The target was the phosphotriesterase-related protein from Chloroflexota.

Target sequence: MSEIITVNGPIKPEELGFTITHEHIFIDLTRQGPGRNRVLDDFELAYTELMYYKNAGGISLIDQTTGGLRGGIAEGALRDLRTNKHALEIREISRQTGLNIILGAGWYREPFYPPHLNRNSTNQIADDLINDIKIGIDGTDVKAGILGEIGSDTTWISPVEERVFRAVARAQLHTGLTIATHTGGLNVGIDQLDILEQEGVDLNRVIIGHAHSYNNHEYHLEIIKRGAYVQFDRLGTTNKFEHDTWIKLIFQIIDKGHIGHLLFSQDVCLRSDYVGYGGNGYAHILTKLKYELLDIGMTEDQFKQITVDNPRRALIGDK

Starting minibinder sequence: HRTTWTMAEVEQLIDDMNETAHNPGLRDGILEYAEELLAWLARHSDDPDAERFARRLEALMARVR

Computed backbone of the complex, before any changes:
Amino acid sequence: MSEIITVNGPIKPEELGFTITHEHIFIDLTRQGPGRNRVLDDFELAYTELMYYKNAGGISLIDQTTGGLRGGIAEGALRDLRTNKHALEIREISRQTGLNIILGAGWYREPFYPPHLNRNSTNQIADDLINDIKIGIDGTDVKAGILGEIGSDTTWISPVEERVFRAVARAQLHTGLTIATHTGGLNVGIDQLDILEQEGVDLNRVIIGHAHSYNNHEYHLEIIKRGAYVQFDRLGTTNKFEHDTWIKLIFQIIDKGHIGHLLFSQDVCLRSDYVGYGGNGYAHILTKLKYELLDIGMTEDQFKQITVDNPRRALIGDK
Amino acid sequence: HRTTWTMAEVEQLIDDMNETAHNPGLRDGILEYAEELLAWLARHSDDPDAERFARRLEALMARVR
């Protein structure tokens, strides 16, 4: 019987409950451009926003913040790459909110990589990831509970990104954790599955992130036929075209009998995603979107399958 | 599955599609949705905004093709 590893230690799968599977609590995206909107580093704001989710009935979330992104509260990306503050602050906010938080290990995408990844072997990178899982992230005793998000920057996978994907595959085979990816464009998720499969990963242990960013039903069906999960993880969008298009694609997947491969999240990563800054926040799926989906024909059982059963199955490797 | 729109919703959709037009992964979705909106606007041609919004949709479609 598997356990789910949270920042506060293991929980039983039955304790996972309602889960949003791709979020960020503290994050520094400034390597791609300046601005306060690209930094979530304020503990009290994060607490307020997460309590909207908790008070609406939220139970768990997966924090997909990996190496290259941990500078916000922890100062790593902006000041000191050796700081351990990010993992400790995630554990502290988990304790204060009462939310289960599963924190990721890995490397985001090439523009965010430190130079040493160019010099390290695949097995050296894998060993560091295994350490984050078995011992603790960044010199702490806070253990990672997922290998993700692991990214490719564009519509193809670069050589150093391929090395990271292969290292993640080897860490997965050693630890039994689930892999969650970042896809940069078009159908690159298929290339990610190819690399992971070549390394021997069972693809039912893989979540293809940002699958919605290519709004092509045949792409989503191919991911599903390979055994992986299709994650619609920007469902808090304030863009009506995106919203309408993604809802249509979700129902197409359900109508084909593949509801068991769907995961939902909001991917809160900018200040403008916060309720306090005019966005929809962490509680959107559980509140506003839930009732919209029910009104257009999703059943309570279908919603529960996507938001409770599927996250549990994905994290523990149940088919 | 067609919906009923208002002119304000059509304007919002045009704005929103323009914001996403740089992403090639959304090109076919933009073209399809724009054609639906153009057909709707043609059925509402007596509204003073219908021709203006149709011109914006045609410009958007030319941009993404």

All structures and binding outcomes here were predicted by computer, and none was measured.

## Mutant 1: D16A

Asp16, in the binder's first helix, lay against target Asn239, shared a backbone hydrogen bond with it and also hydrogen-bonded to the backbone of target Lys240. With D16A, the binder was predicted to bind worse than the starting design.

Alanine kept the backbone bond and touched target Phe241, but the bond to Lys240 was gone. Elsewhere, binder Leu13 lost its packing on Phe241, while binder Gly29 gained a backbone hydrogen bond to target Asn215. The likely cost was the missing carboxylate, a group well suited to accepting hydrogen bonds from backbone amides. The starting design remained the parent sequence, the best so far and the basis for the next edit.

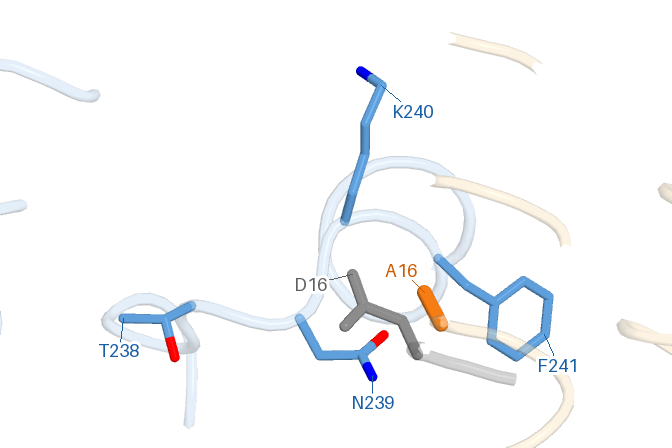
D16A beside target Thr238, Asn239, Lys240 and Phe241, with the old side chain in gray, the new one in orange and target residues in blue. The close-ups each come from a single predicted structure, whose polar contacts are dashed; the description keeps to bonds found in a majority of the models.

## Mutant 2: L13Y

L13Y replaced a first-helix leucine that rested against target Lys240 and Phe241. The modelled interface improved.

Tyrosine retained that packing and added a hydrogen bond to target Asp244, while binder Tyr33 lost its own bond to the same aspartate. Tyrosine probably suited the site because its ring could cover nonpolar surface while its hydroxyl reached the nearby carboxylate. L13Y was carried forward in the parent sequence.

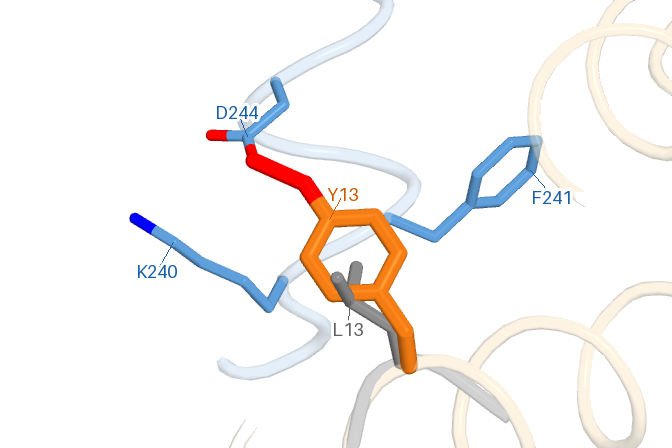
L13Y with target Lys240, Phe241 and Asp244.

## Mutant 3: D16L

D16L put a nonpolar side chain of similar shape in place of binder Asp16, the hydrogen-bonding partner of target Asn239 and the Lys240 backbone. This edit was expected to reduce affinity sharply.

The mutant could not be placed reliably on the target, so its contacts were unknown. Since alanine had also fared poorly, the loss of aspartate's polar group was a plausible common cause, perhaps compounded here by hydrophobic bulk next to the target's backbone. Asp16 was retained.

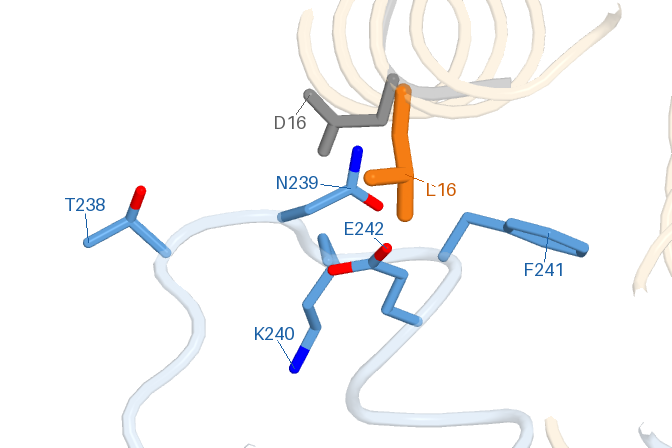
D16L superimposed on the pose of the parent sequence, near target Asn239, Lys240, Phe241 and Glu242.

## Mutant 4: Y13Q

Binder Tyr13 packed against target Lys240 and Phe241 and hydrogen-bonded to target Asp244. When Y13Q exchanged it for glutamine, the modelled interface deteriorated severely.

Glutamine still touched Lys240 and bonded to Asp244, and binder Asp16 gained packing on Lys240, but position 13 no longer lay against Phe241. Both leucine and tyrosine had made that contact, which suggested that a bond to Asp244 was useful only in addition to nonpolar cover for the phenyl ring. The parent sequence kept Tyr13.

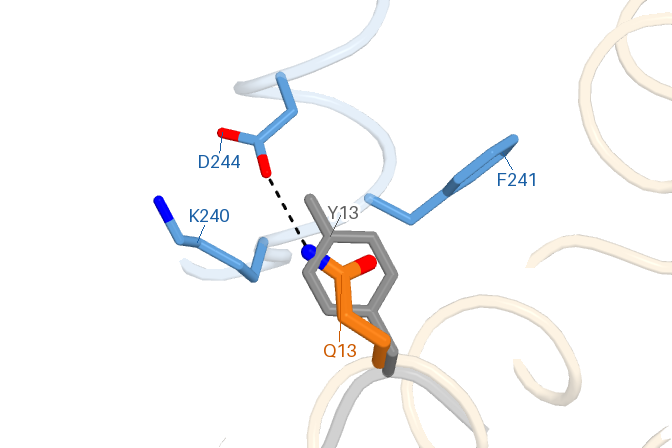
Y13Q alongside target Lys240, Phe241 and Asp244.

## Mutant 5: E19A

E19A shortened a first-helix glutamate that hydrogen-bonded to target Asn239. The mutant was predicted to bind about as well as the parent sequence.

Alanine only grazed Asn239, while neighboring binder Thr20 gained packing on target Phe241 and a hydrogen bond to target Glu242. Either the glutamate's bond contributed little, as is common for flexible surface side chains, or the new contacts made up for it. The edit was not kept.

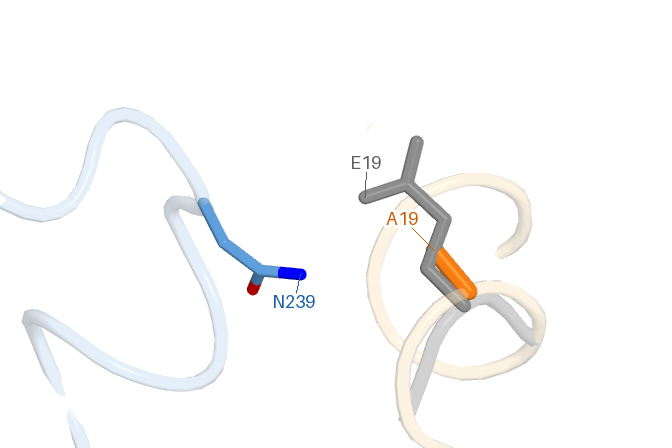
E19A next to target Asn239.

## Mutant 6: T20L

Thr20, late in the binder's first helix, sat against target Glu242. The T20L mutant was predicted to bind far worse.

Leucine touched target Asn239 and Phe241 as well as Glu242, so broader contact did not mean a better fit. Its larger, nonpolar side chain may have crowded the site or screened the asparagine and glutamate from water without offering hydrogen bonds in return. The parent sequence was unchanged.

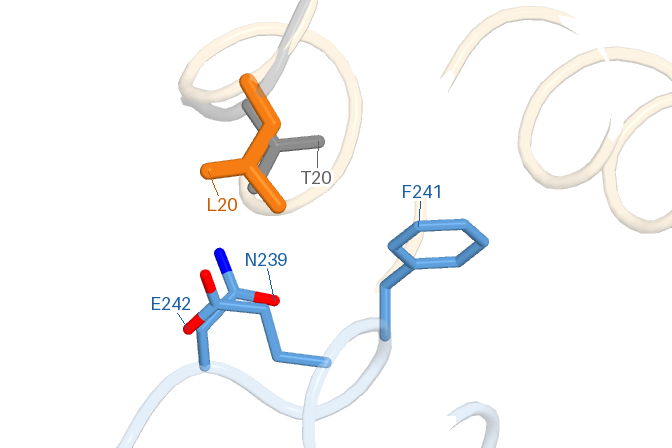
T20L among target Asn239, Phe241 and Glu242.

## Mutant 7: G25M

G25M added a long side chain near the start of the binder's second helix, where Gly25 formed a backbone-to-backbone hydrogen bond with target Asn215. The edit was expected to reduce affinity greatly.

No dependable bound arrangement emerged, leaving no contacts to interpret. A bond between backbones requires the chains to approach closely, and methionine probably could not fit where glycine had allowed that approach. Gly25 stayed.

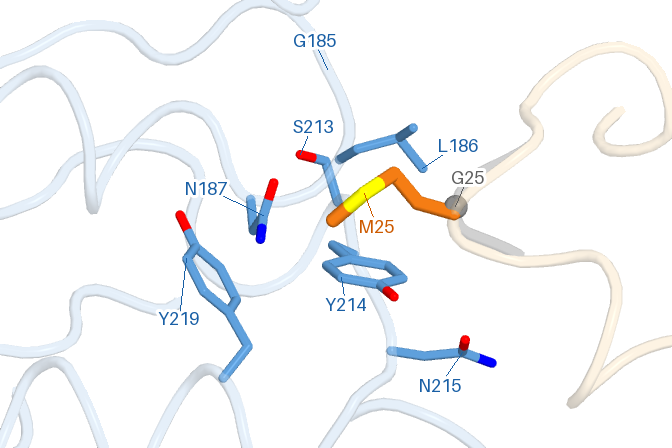
G25M overlaid on the pose of the parent sequence, with target residues including Leu186, Ser213, Tyr214 and Asn215.

## Mutant 8: G29A

One turn further along the second helix, binder Gly29 made only glancing contact with target Asn215 and Phe241. G29A was expected to enhance affinity.

Alanine packed against both residues. Binder Thr20 also gained contact with Phe241, although binder Leu26 lost its packing on Asn215. The added methyl group likely filled a small gap, and alanine's greater helix propensity may have helped as well. G29A joined L13Y in the parent sequence.

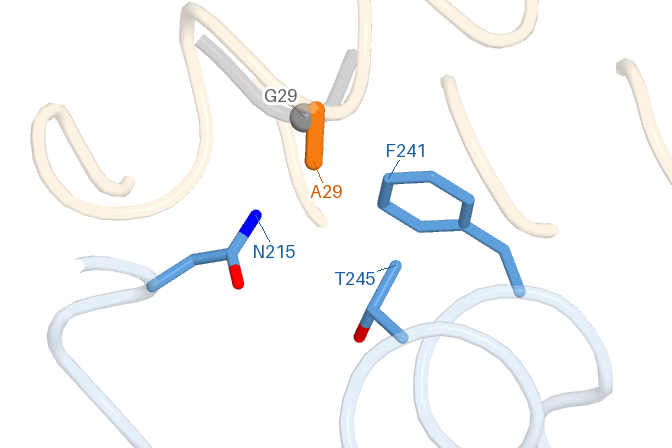
G29A with target Asn215, Phe241 and Thr245.

## Mutant 9: I30R

I30R introduced a charged residue into the second helix, where binder Ile30 leaned on target Phe241. The modelled interface neither improved nor deteriorated appreciably.

Arginine also packed against Phe241. Its hydrocarbon stem could presumably stand in for isoleucine while its charged tip stayed in water. With no clear gain, the parent sequence retained Ile30.

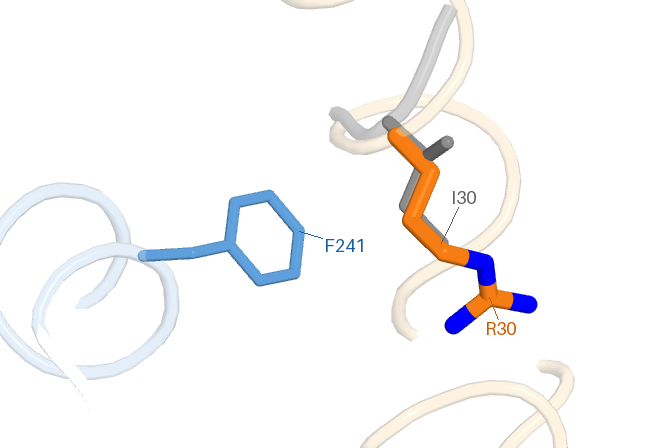
I30R beside target Phe241.

## Mutant 10: H22S

Binder His22 lay in the loop between the first and second helices and had no persistent contact with the target. H22S was expected to leave affinity essentially unchanged.

Serine did not engage the target either. Binder Thr20 gained a hydrogen bond to target Glu242, and binder Tyr13 lost some packing against target Asp244, with no evident net effect. The side chain at position 22 seemed to matter little, and the edit was set aside.

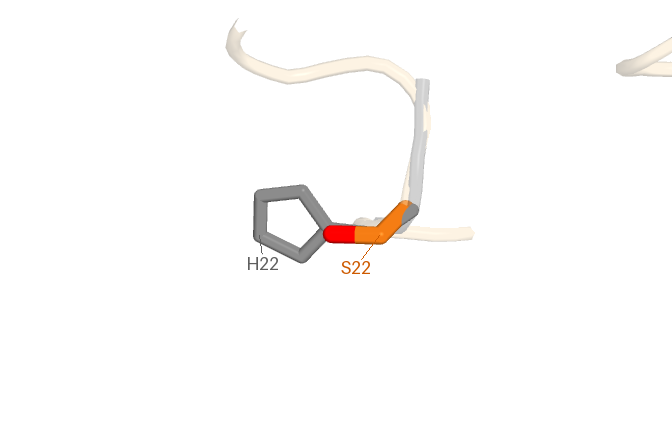
H22S in the binder, with no target residue near enough to be shown.

## Mutant 11: E19T

In the current parent sequence, binder Glu19 only brushed target Asn239. With E19T at this first-helix position, predicted binding stayed about the same.

Threonine formed a hydrogen bond to Asn239. Removing such a bond with alanine and supplying one with threonine had now both made little difference, suggesting that position 19 was peripheral to the interface. Glu19 was kept.

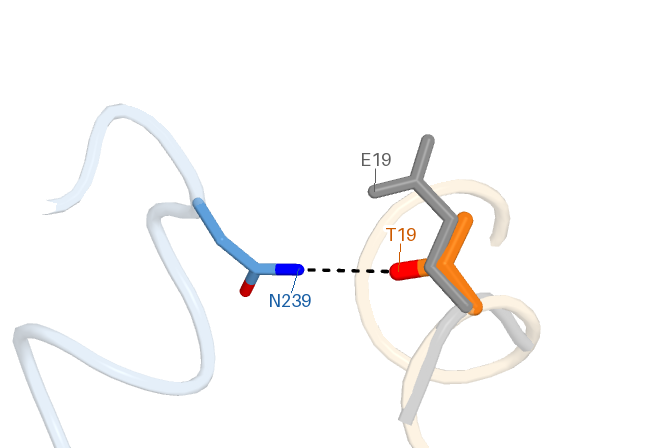
E19T near target Asn239.

## Mutant 12: M17V

M17V placed a shorter, branched side chain in the first helix, where binder Met17 packed against target Phe241. The modelled interface deteriorated markedly.

Valine still touched Phe241, but binder Tyr13 lost its packing on both Phe241 and target Asp244. Methionine's length and flexibility may have let the two binder residues fit around the phenyl ring together, and valine is also less favorable in a helix. As with Y13Q, a large setback coincided with position 13 losing Phe241. The edit was dropped.

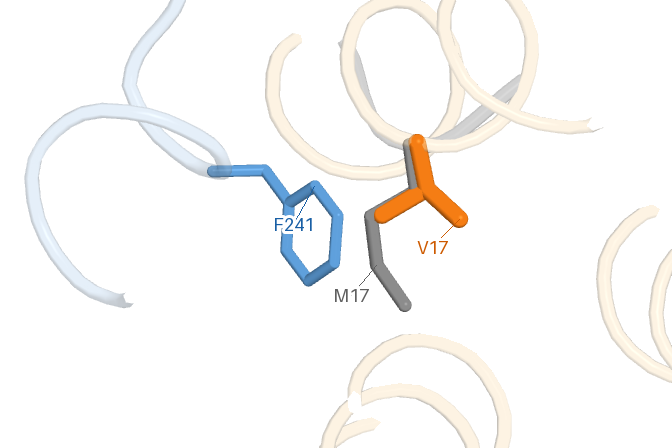
M17V next to target Phe241.

## Mutant 13: T20L

T20L recurred, now in a parent sequence containing Ala29, where binder Thr20 touched target Phe241 and Glu242. This mutant was predicted to bind much worse.

Leucine kept those contacts, and binder Leu26 regained packing on target Asn215, but binder Asn23 lost its hydrogen bond to the backbone of target Ser213. The extra bulk may have disturbed the adjoining binder loop. Similar outcomes in both backgrounds pointed to a poor local fit for leucine, and the edit was again discarded.

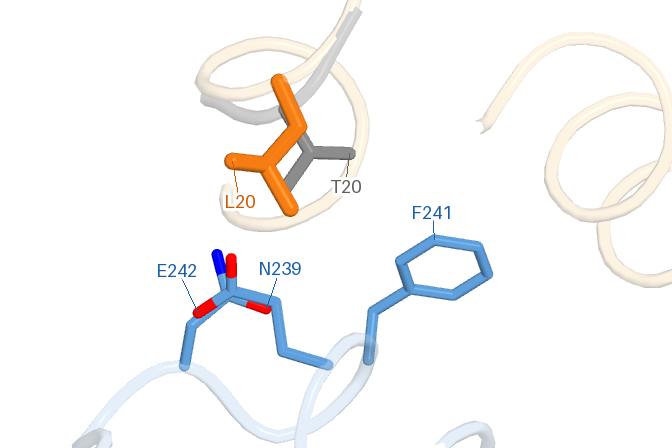
T20L in the Ala29 background, with target Asn239, Phe241 and Glu242.

## Mutant 14: D47K

D47K reversed the charge of binder Asp47, a loop residue that made no lasting contact with the target. No appreciable change in affinity was expected.

Lysine likewise found no steady partner, and the position was probably too far from the interface for its charge to matter. The parent sequence kept Asp47.

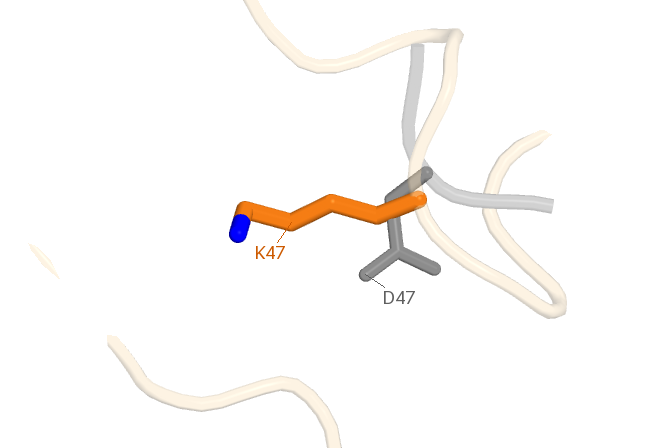
D47K in the binder, with no target residue within drawing distance.

## Mutant 15: T20S

T20S removed a methyl group but preserved the hydroxyl of binder Thr20, which rested against target Phe241 and Glu242. The mutant was predicted to bind better.

Serine still packed against Phe241 and formed hydrogen bonds to target Asn239 and Glu242. The smaller side chain probably had more freedom to orient its hydroxyl, consistent with a tight, polar site that disfavored leucine. A bond from position 20 to Glu242 had also appeared with E19A and H22S without a net gain, so that bond alone may not explain the result. T20S was carried forward.

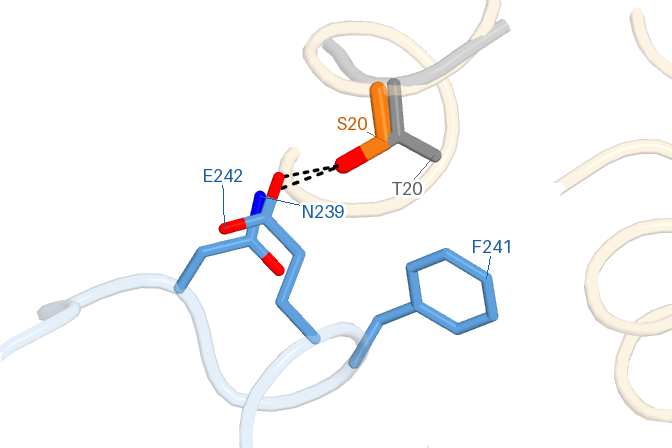
T20S among target Asn239, Phe241 and Glu242.

## Final design

The best design overall carried L13Y/T20S/G29A. It was predicted to bind far better than the starting design, and its interface was modelled with confidence.

Final sequence: HRTTWTMAEVEQYIDDMNESAHNPGLRDAILEYAEELLAWLARHSDDPDAERFARRLEALMARVR

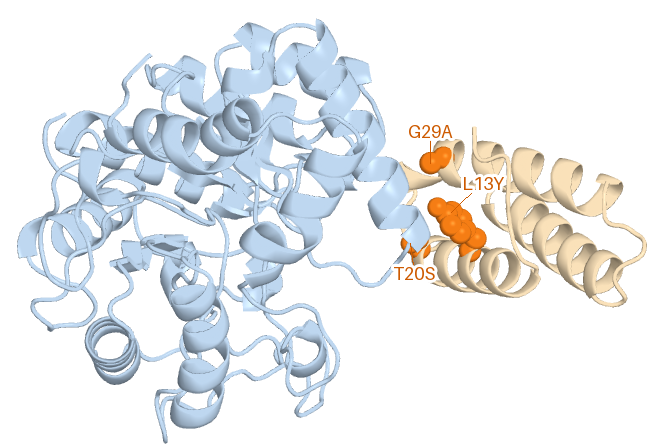
The whole final complex, with the target in pale blue, the binder in pale orange and the side chains that differ from the start as orange spheres.

## What the predictions favored

The predictions favored a binder that surrounded target Phe241 closely, using Tyr13, Met17 and Ser20 from the first helix and Leu26, Ala29, Ile30 and Tyr33 from the second. Among the residues tried, position 13 did best with an aromatic ring whose hydroxyl reached target Asp244, position 17 with a long, flexible, nonpolar side chain, and position 29 with a methyl group. Position 30 accepted either isoleucine or arginine, both of which maintained the packing.

Around this patch, the preference was for compact residues that could hydrogen-bond: binder Asp16 at target Asn239 and the Lys240 backbone, binder Ser20 at target Asn239 and Glu242, and binder Gly25 at the backbone of target Asn215. Binder Asn23, Pro24 and Glu32 met target Ser213, Leu186 and Lys248 through hydrogen bonding, packing and a salt bridge, respectively. Like Leu26 and Tyr33, they were never edited, so their importance was untested. The edits at binder positions 19, 22 and 47 made little difference.

The changes to avoid, according to the predictions, were losing the Phe241 contact at position 13, replacing Asp16 with a nonpolar residue, shortening Met17 to valine, and adding hydrophobic bulk at position 20 or 25.